Student: The target is an OmpH family outer membrane protein from Bacteroidota, or possibly one domain of it: MNTENQLRFNFAGKFRMFLVMMLIVSLGASFTSCKSSKKAAKKKAAMELAEKTAKAKTDLLAIINDDGRMTLEEKEFKLATIKRMNLEDQEVKDLIVQAEEVLARERAAVERKKEEERMQREKEARERELREGGQFRAINQSLDAVASASDVSSANARIREAMAAFAGDEVPVLILISSDGDIKDYDRPTTIRKYLEFIKDQKKSPNKVLNAVLDNNGKIKELELIKK

The starting binder is a nanobody, numbered sequentially along its chain: DVQLQESGGGSVQAGGSLTLSCTASGLSANKPDIGWYRQAPGKERELIATILSGGSTFYKDSVQGRFIITRDNTGDNTKSTVTLQMNRLKPEDTAVYYCNTGDRFYNLDTWGQGTRVTVSS

Where does it sit?

Tutor: On a site combining target loops (Glu170, Asp187 to Thr191), strands (Pro172, Leu174, Ile175, Glu222) and helical residues (Lys194, Tyr195, Phe198, Asp201). The nanobody's CDR2 lies against Pro172, Leu174 and Pro189, CDR3 reaches Asp187, Arg188 and the helical residues, and Asp33 in CDR1 pairs with Lys194. All structures and binding outcomes here are computed, not measured.

Student: Taking that as the working design, what does Phe58Tyr in CDR2 do?

Tutor: It is predicted to destabilize the complex greatly. Phe58 packs against the target's Pro172, Leu174 and Pro189, whereas the tyrosine design has no reliable pose. The added hydroxyl may fit poorly in this particular arrangement.

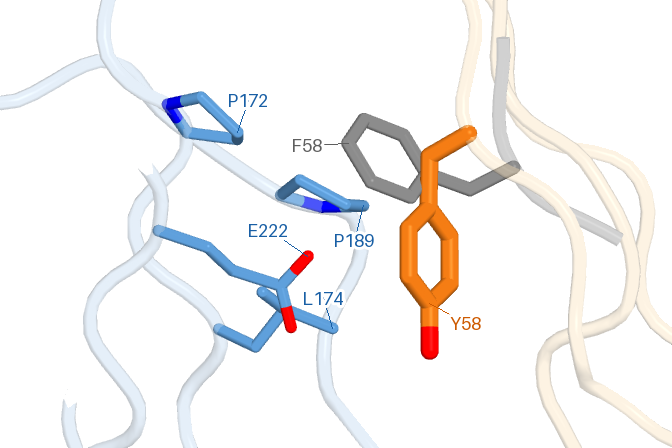
Phe58Tyr near the target's Pro172, Leu174, Pro189 and Glu222, with the old side chain gray, the new one orange and target residues blue. The close-ups each come from a single predicted structure, whose polar contacts are dashed; the description keeps to bonds found in a majority of the models.

Student: And Leu52Tyr, in the same loop?

Tutor: Strong destabilization is predicted here too. Leu52 rests on the target's Pro189, a natural nonpolar partner. With tyrosine the nanobody cannot be placed confidently, so whether bulk or polarity matters is unclear.

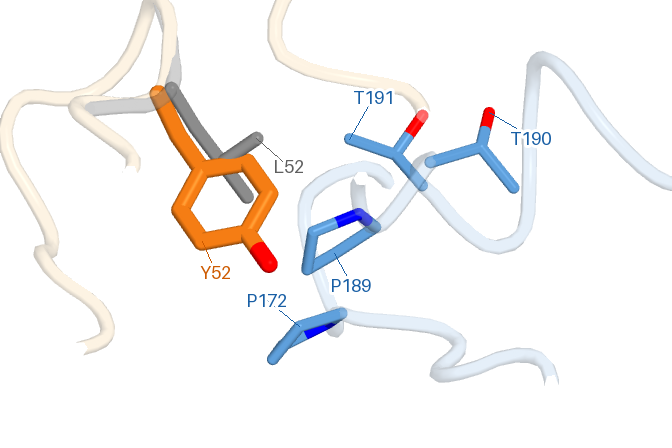
Leu52Tyr overlaid on the earlier pose, near the target's Pro172 and Pro189 to Thr191.

Student: What about Asn107Arg in CDR3?

Tutor: The complex is predicted to be far less stable. Asn107 has no consistent target contact and the arginine design has no dependable pose, so contacts don't explain it. The working design stays.

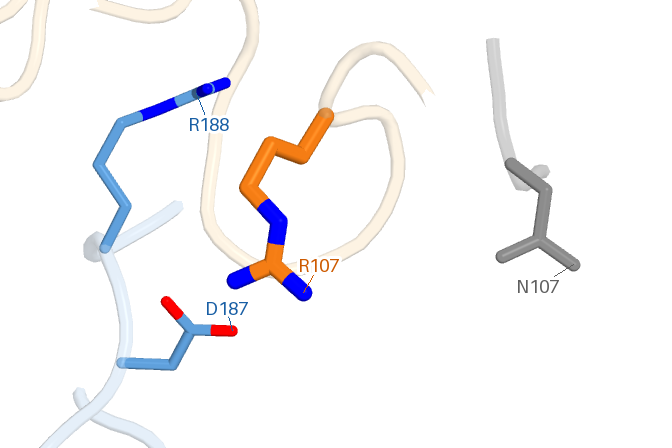
Asn107Arg overlaid on the earlier pose, near the target's Asp187 and Arg188.

Student: How does Leu52Phe/Ser56Ala/Arg104Pro fare?

Tutor: It is predicted to stabilize the complex greatly, and becomes the working design. Where Leu52 met only Pro189, Phe52 spreads across the target's Pro172, Pro189, Thr190 and Thr191. Ser56 had no regular partner, but Ala56 nestles against the target's Glu170 and forms a backbone hydrogen bond to it, as the binder's Gly54 and Gly55 now do. In CDR3, Pro104 gives up arginine's salt bridge to Asp187, keeps the packing on Asp187 and Arg188, and adds Ile175 and Thr190.

The pose shifts as well: the binder's Leu47 moves from Asp187 onto Pro189, Tyr37 loses its hydrogen bond to Asp187, and Phe58 leaves Pro189. Broader packing and an anchored CDR2 backbone plausibly outweigh the losses, though no single substitution can take the credit.

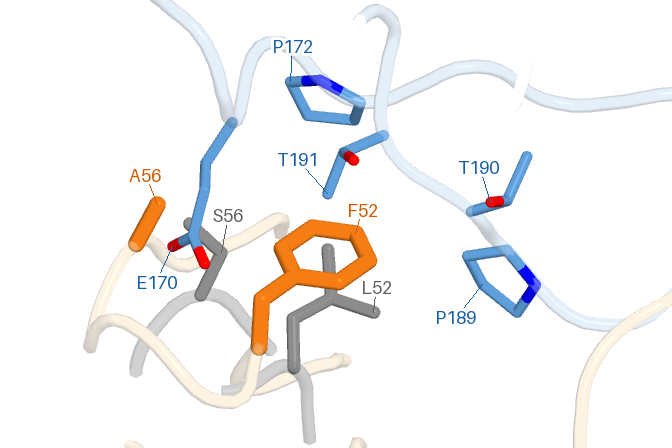
Leu52Phe and Ser56Ala with the target's Glu170, Pro172 and Pro189 to Thr191.

Student: What does Phe58Tyr do in this background?

Tutor: Now it is predicted to stabilize the complex, and it is carried forward. The ring keeps the target's Pro172 and Leu174 but loses Glu222, while the binder's Phe105 gains packing on Lys194. The hydroxyl shows no hydrogen bond, so the contacts leave the gain largely unexplained. Perhaps the shifted pose makes room for it: the same substitution can have opposite effects in different backgrounds.

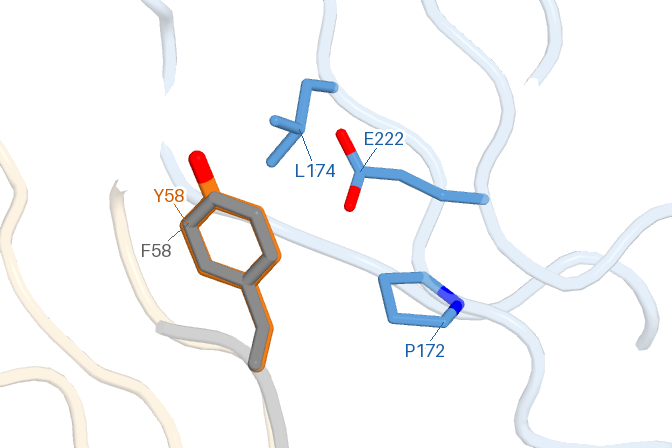
Phe58Tyr with the target's Pro172, Leu174 and Glu222.

Student: And Gly54Leu/Phe105Tyr/Asp109Gly?

Tutor: The prediction is a much less stable complex, with no trustworthy pose. In the working design, Gly54 makes a backbone hydrogen bond to the target's Glu170, Phe105 lies on Thr190, Lys194, Tyr195 and Phe198, and CDR3's Asp109 forms a salt bridge with Arg188. Stiffening the glycine, adding a hydroxyl or removing the charge could each contribute.

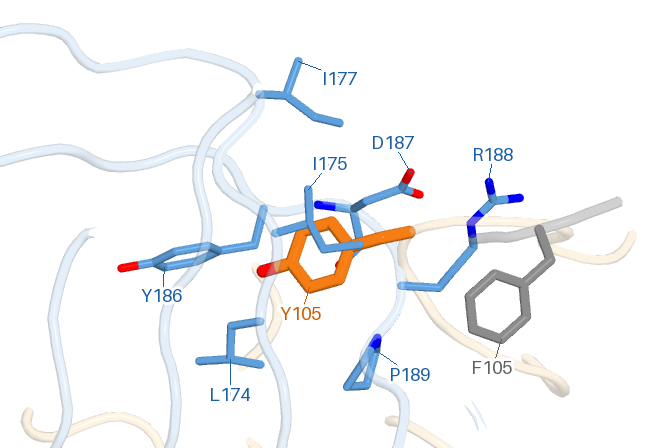
Phe105Tyr overlaid on the earlier pose, near the target's Leu174, Ile175, Ile177 and Tyr186 to Pro189.

Student: What happens with Tyr58Gly/Phe105Leu/Asp109Phe?

Tutor: These are predicted to destabilize the complex severely, and no firm pose emerges. Glycine removes the ring covering the target's Pro172 and Leu174, leucine offers Tyr195 and Phe198 a smaller, nonaromatic partner, and phenylalanine cannot form a salt bridge with Arg188. Their effects cannot be separated.

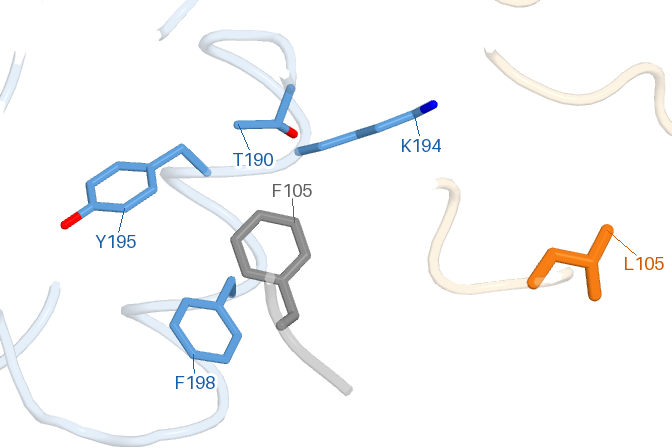
Phe105Leu overlaid on the earlier pose, near the target's Thr190, Lys194, Tyr195 and Phe198.

Student: How about Asp33Gly/Gly55Ser/Tyr58Val?

Tutor: A large loss of stability is predicted, with the placement uncertain. Glycine at 33 removes the charge paired with the target's Lys194. Serine may restrict the Gly55 backbone that bonds to Glu170, and valine may be too short to cover Pro172 and Leu174.

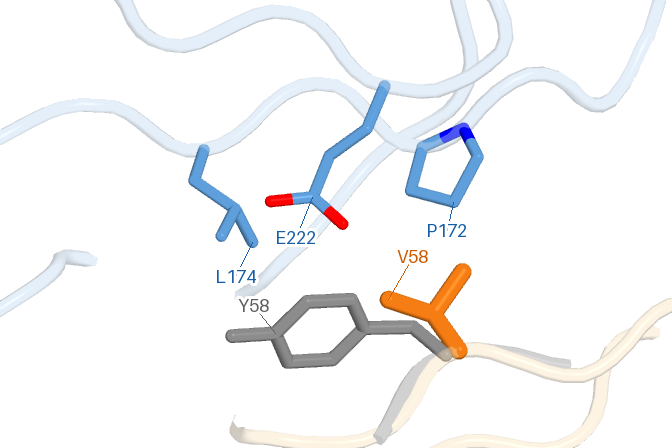
Tyr58Val overlaid on the earlier pose, near the target's Pro172, Leu174 and Glu222.

Student: What does Asn30Ser in CDR1 do?

Tutor: Predicted stability is essentially unchanged. Neither side chain touches the target consistently, which fits a neutral exchange of small polar residues. The working design keeps Asn30.

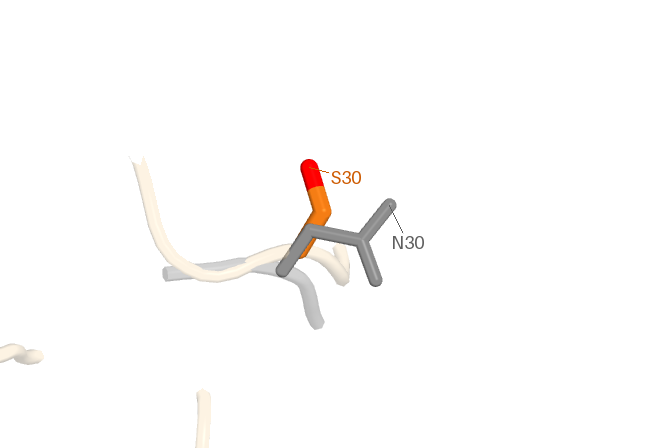
Asn30Ser, with no target residue close enough to draw.

Student: And Thr50Ile/Phe52Arg/Gly55Lys, all in CDR2?

Tutor: Together they are predicted to destabilize the complex sharply, leaving the pose unresolved. Thr50 and Phe52 share the target's Pro189, and Gly55 bonds to Glu170 through its backbone. Arginine puts a charge where a ring covered prolines, and lysine sacrifices glycine's flexibility. Either could matter, and isoleucine's part is unknown.

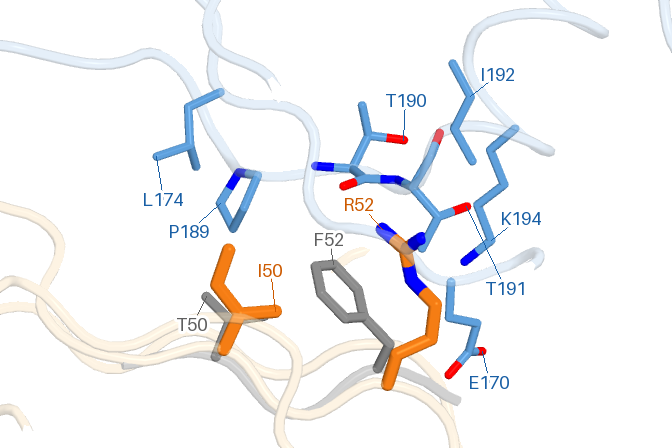
Phe52Arg and Thr50Ile overlaid on the earlier pose, near target residues including Glu170, Leu174 and Pro189 to Thr191.

Student: What about Thr50Leu/Pro104Met/Asp109Tyr?

Tutor: Stability is predicted to fall steeply. Leu50 still meets the target's Pro189, but Met104 keeps only Ile175 and Asp187, losing Arg188 and Thr190. Tyr109 still lies against Arg188, but trades the salt bridge for a hydrogen bond to Asp187. Elsewhere, the binder's Asp33 and Gly102 gain backbone hydrogen bonds to Arg188, and Phe52 reaches Glu170. These apparently fail to compensate, so new contacts need not mean a better design.

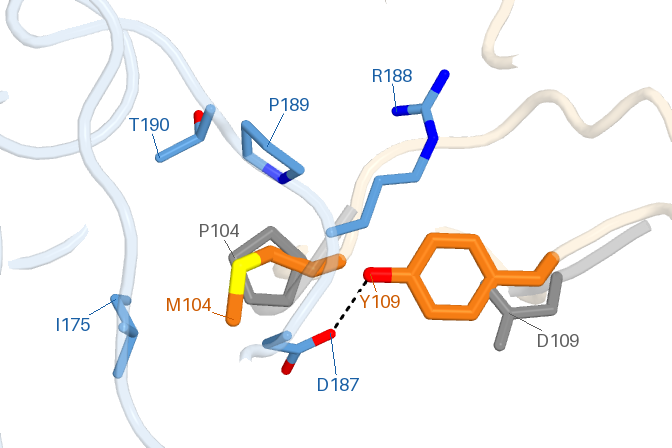
Pro104Met and Asp109Tyr with the target's Ile175 and Asp187 to Thr190.

Student: What does Asp109Ser do alone?

Tutor: It is predicted to destabilize the complex, though less drastically. Serine still touches the target's Arg188 but cannot form the salt bridge, which suggests that the negative charge matters. The binder's framework Glu44 also comes near the target's Asp185, and that repulsion may contribute. Asp109 stays.

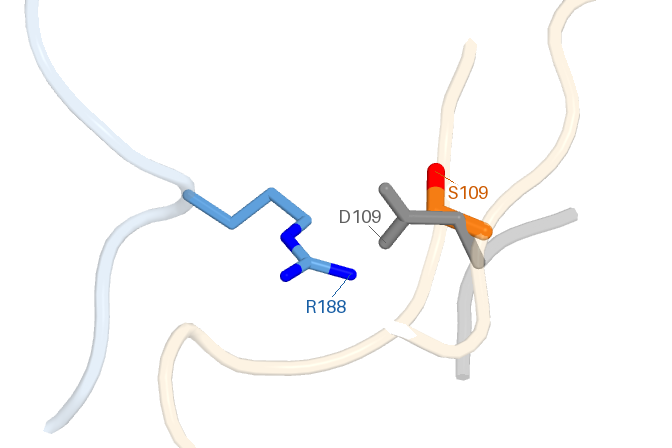
Asp109Ser with the target's Arg188.

Student: And Asn107Gly?

Tutor: The complex is predicted to be about as stable as before, and Asn107 is retained. Neither residue has a lasting target contact. Nearby, the binder's Phe105 takes over Ile175 from Pro104 and loses Lys194, while Tyr106 gains a hydrogen bond to Asp201, changes that seem to balance. Glycine is tolerated here, whereas arginine was not in the starting background.

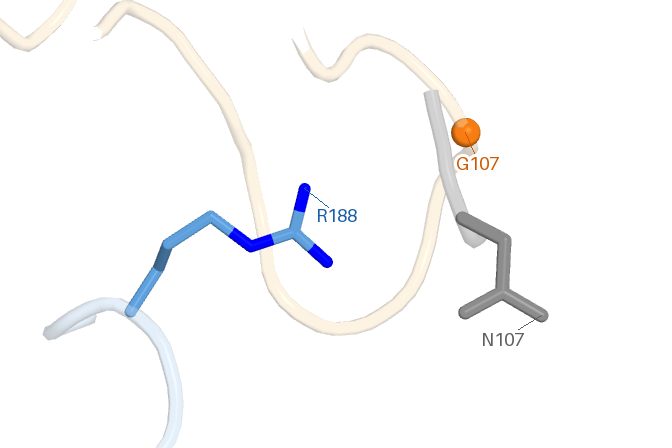
Asn107Gly near the target's Arg188.

Student: How does Tyr58Lys fare?

Tutor: Heavy destabilization is predicted. Lysine keeps the target's Leu174 and forms a salt bridge with Glu222, but loses Pro172. The pose moves: the binder's Gly55 and Ala56 lose their backbone bonds to Glu170, and Leu47 leaves Pro189. In CDR1, Lys31 gains a backbone bond to Lys194, and Asp33 settles against Pro189 and Thr190. The new charge pair seems a poor trade for the ring and the Glu170 anchoring.

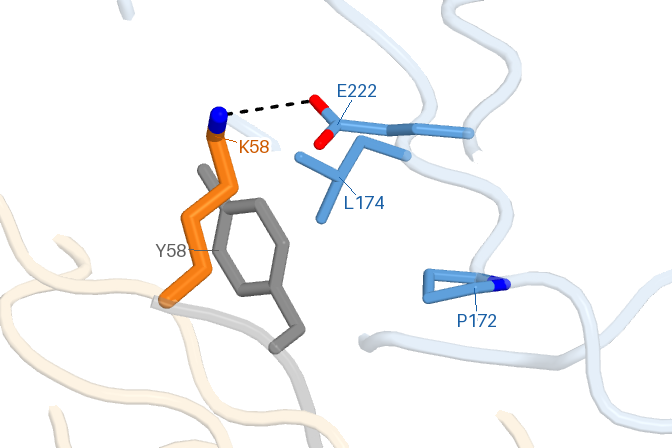
Tyr58Lys with the target's Pro172, Leu174 and Glu222.

Student: What about Gly54Asn/Tyr58Met/Asp109Thr?

Tutor: This design is predicted to destabilize the complex greatly and has no convincing pose. Asparagine alters the loop that bonds to the target's Glu170, methionine replaces the flat ring on Pro172 and Leu174 with a flexible chain, and threonine removes the charge facing Arg188. Any of them might be responsible.

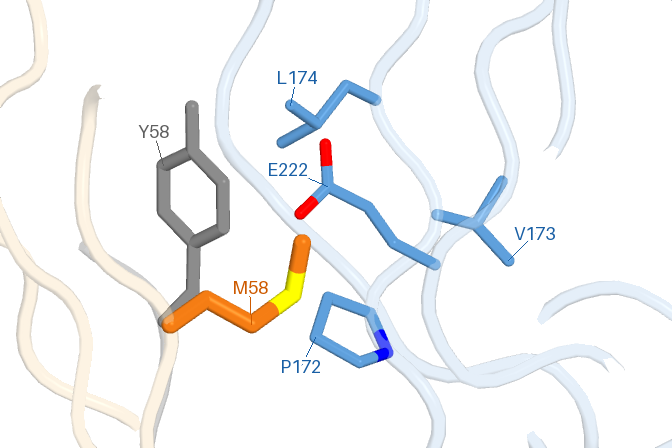
Tyr58Met overlaid on the earlier pose, near the target's Pro172, Val173, Leu174 and Glu222.

Student: And Ser53Glu/Tyr58His/Phe105Trp?

Tutor: Predicted stability drops a long way, and the pose is again uncertain. Ser53 only grazes the target's Glu170 and Lys194, so glutamate could repel the former. Histidine offers Pro172 and Leu174 a smaller, more polar ring, and tryptophan may crowd Tyr195 and Phe198. None is tested alone.

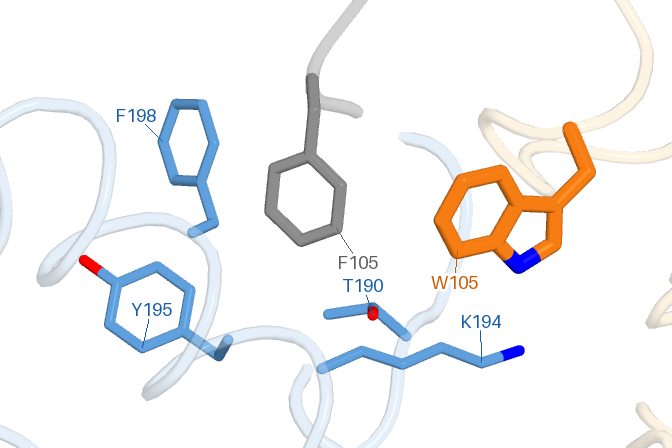
Phe105Trp overlaid on the earlier pose, near the target's Thr190, Lys194, Tyr195 and Phe198.

Student: Which design is best overall?

Tutor: Leu52Phe/Ser56Ala/Phe58Tyr/Arg104Pro, which has a confidently modelled interface and is predicted to form a far more stable complex than the start: DVQLQESGGGSVQAGGSLTLSCTASGLSANKPDIGWYRQAPGKERELIATIFSGGATYYKDSVQGRFIITRDNTGDNTKSTVTLQMNRLKPEDTAVYYCNTGDPFYNLDTWGQGTRVTVSS

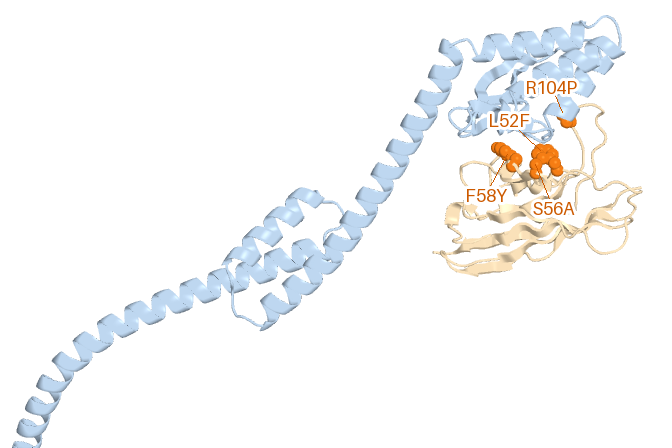
The final complex, with the target pale blue, the binder pale orange and side chains differing from the start as orange spheres.

Student: So what does this target want from a binder?

Tutor: The predictions favor aromatic packing flanked by complementary charges. In CDR2, that means Phe52 over the target's Pro172 and Pro189 to Thr191, and Tyr58 on Pro172 and Leu174, although tyrosine is favored only in the shifted pose. Small residues, Gly54, Gly55 and Ala56, bring the backbone to Glu170, while Leu47 and Thr50 rest on Pro189.

In CDR3, they favor compact Pro104 against Ile175 and the Asp187 loop, Phe105 against Tyr195 and Phe198, and acidic Asp109 facing Arg188. CDR1's Asp33 similarly answers Lys194. The evidence is most direct at binder positions 58 and 109, since the other preferences rest on combined substitutions or modelled contacts.

The predictions argue against lysine at 58 and losing the charge at 109, and, in the starting background, against tyrosine at 52 or arginine at 107. More tentatively, they disfavor enlarging the CDR2 glycines or replacing Phe105.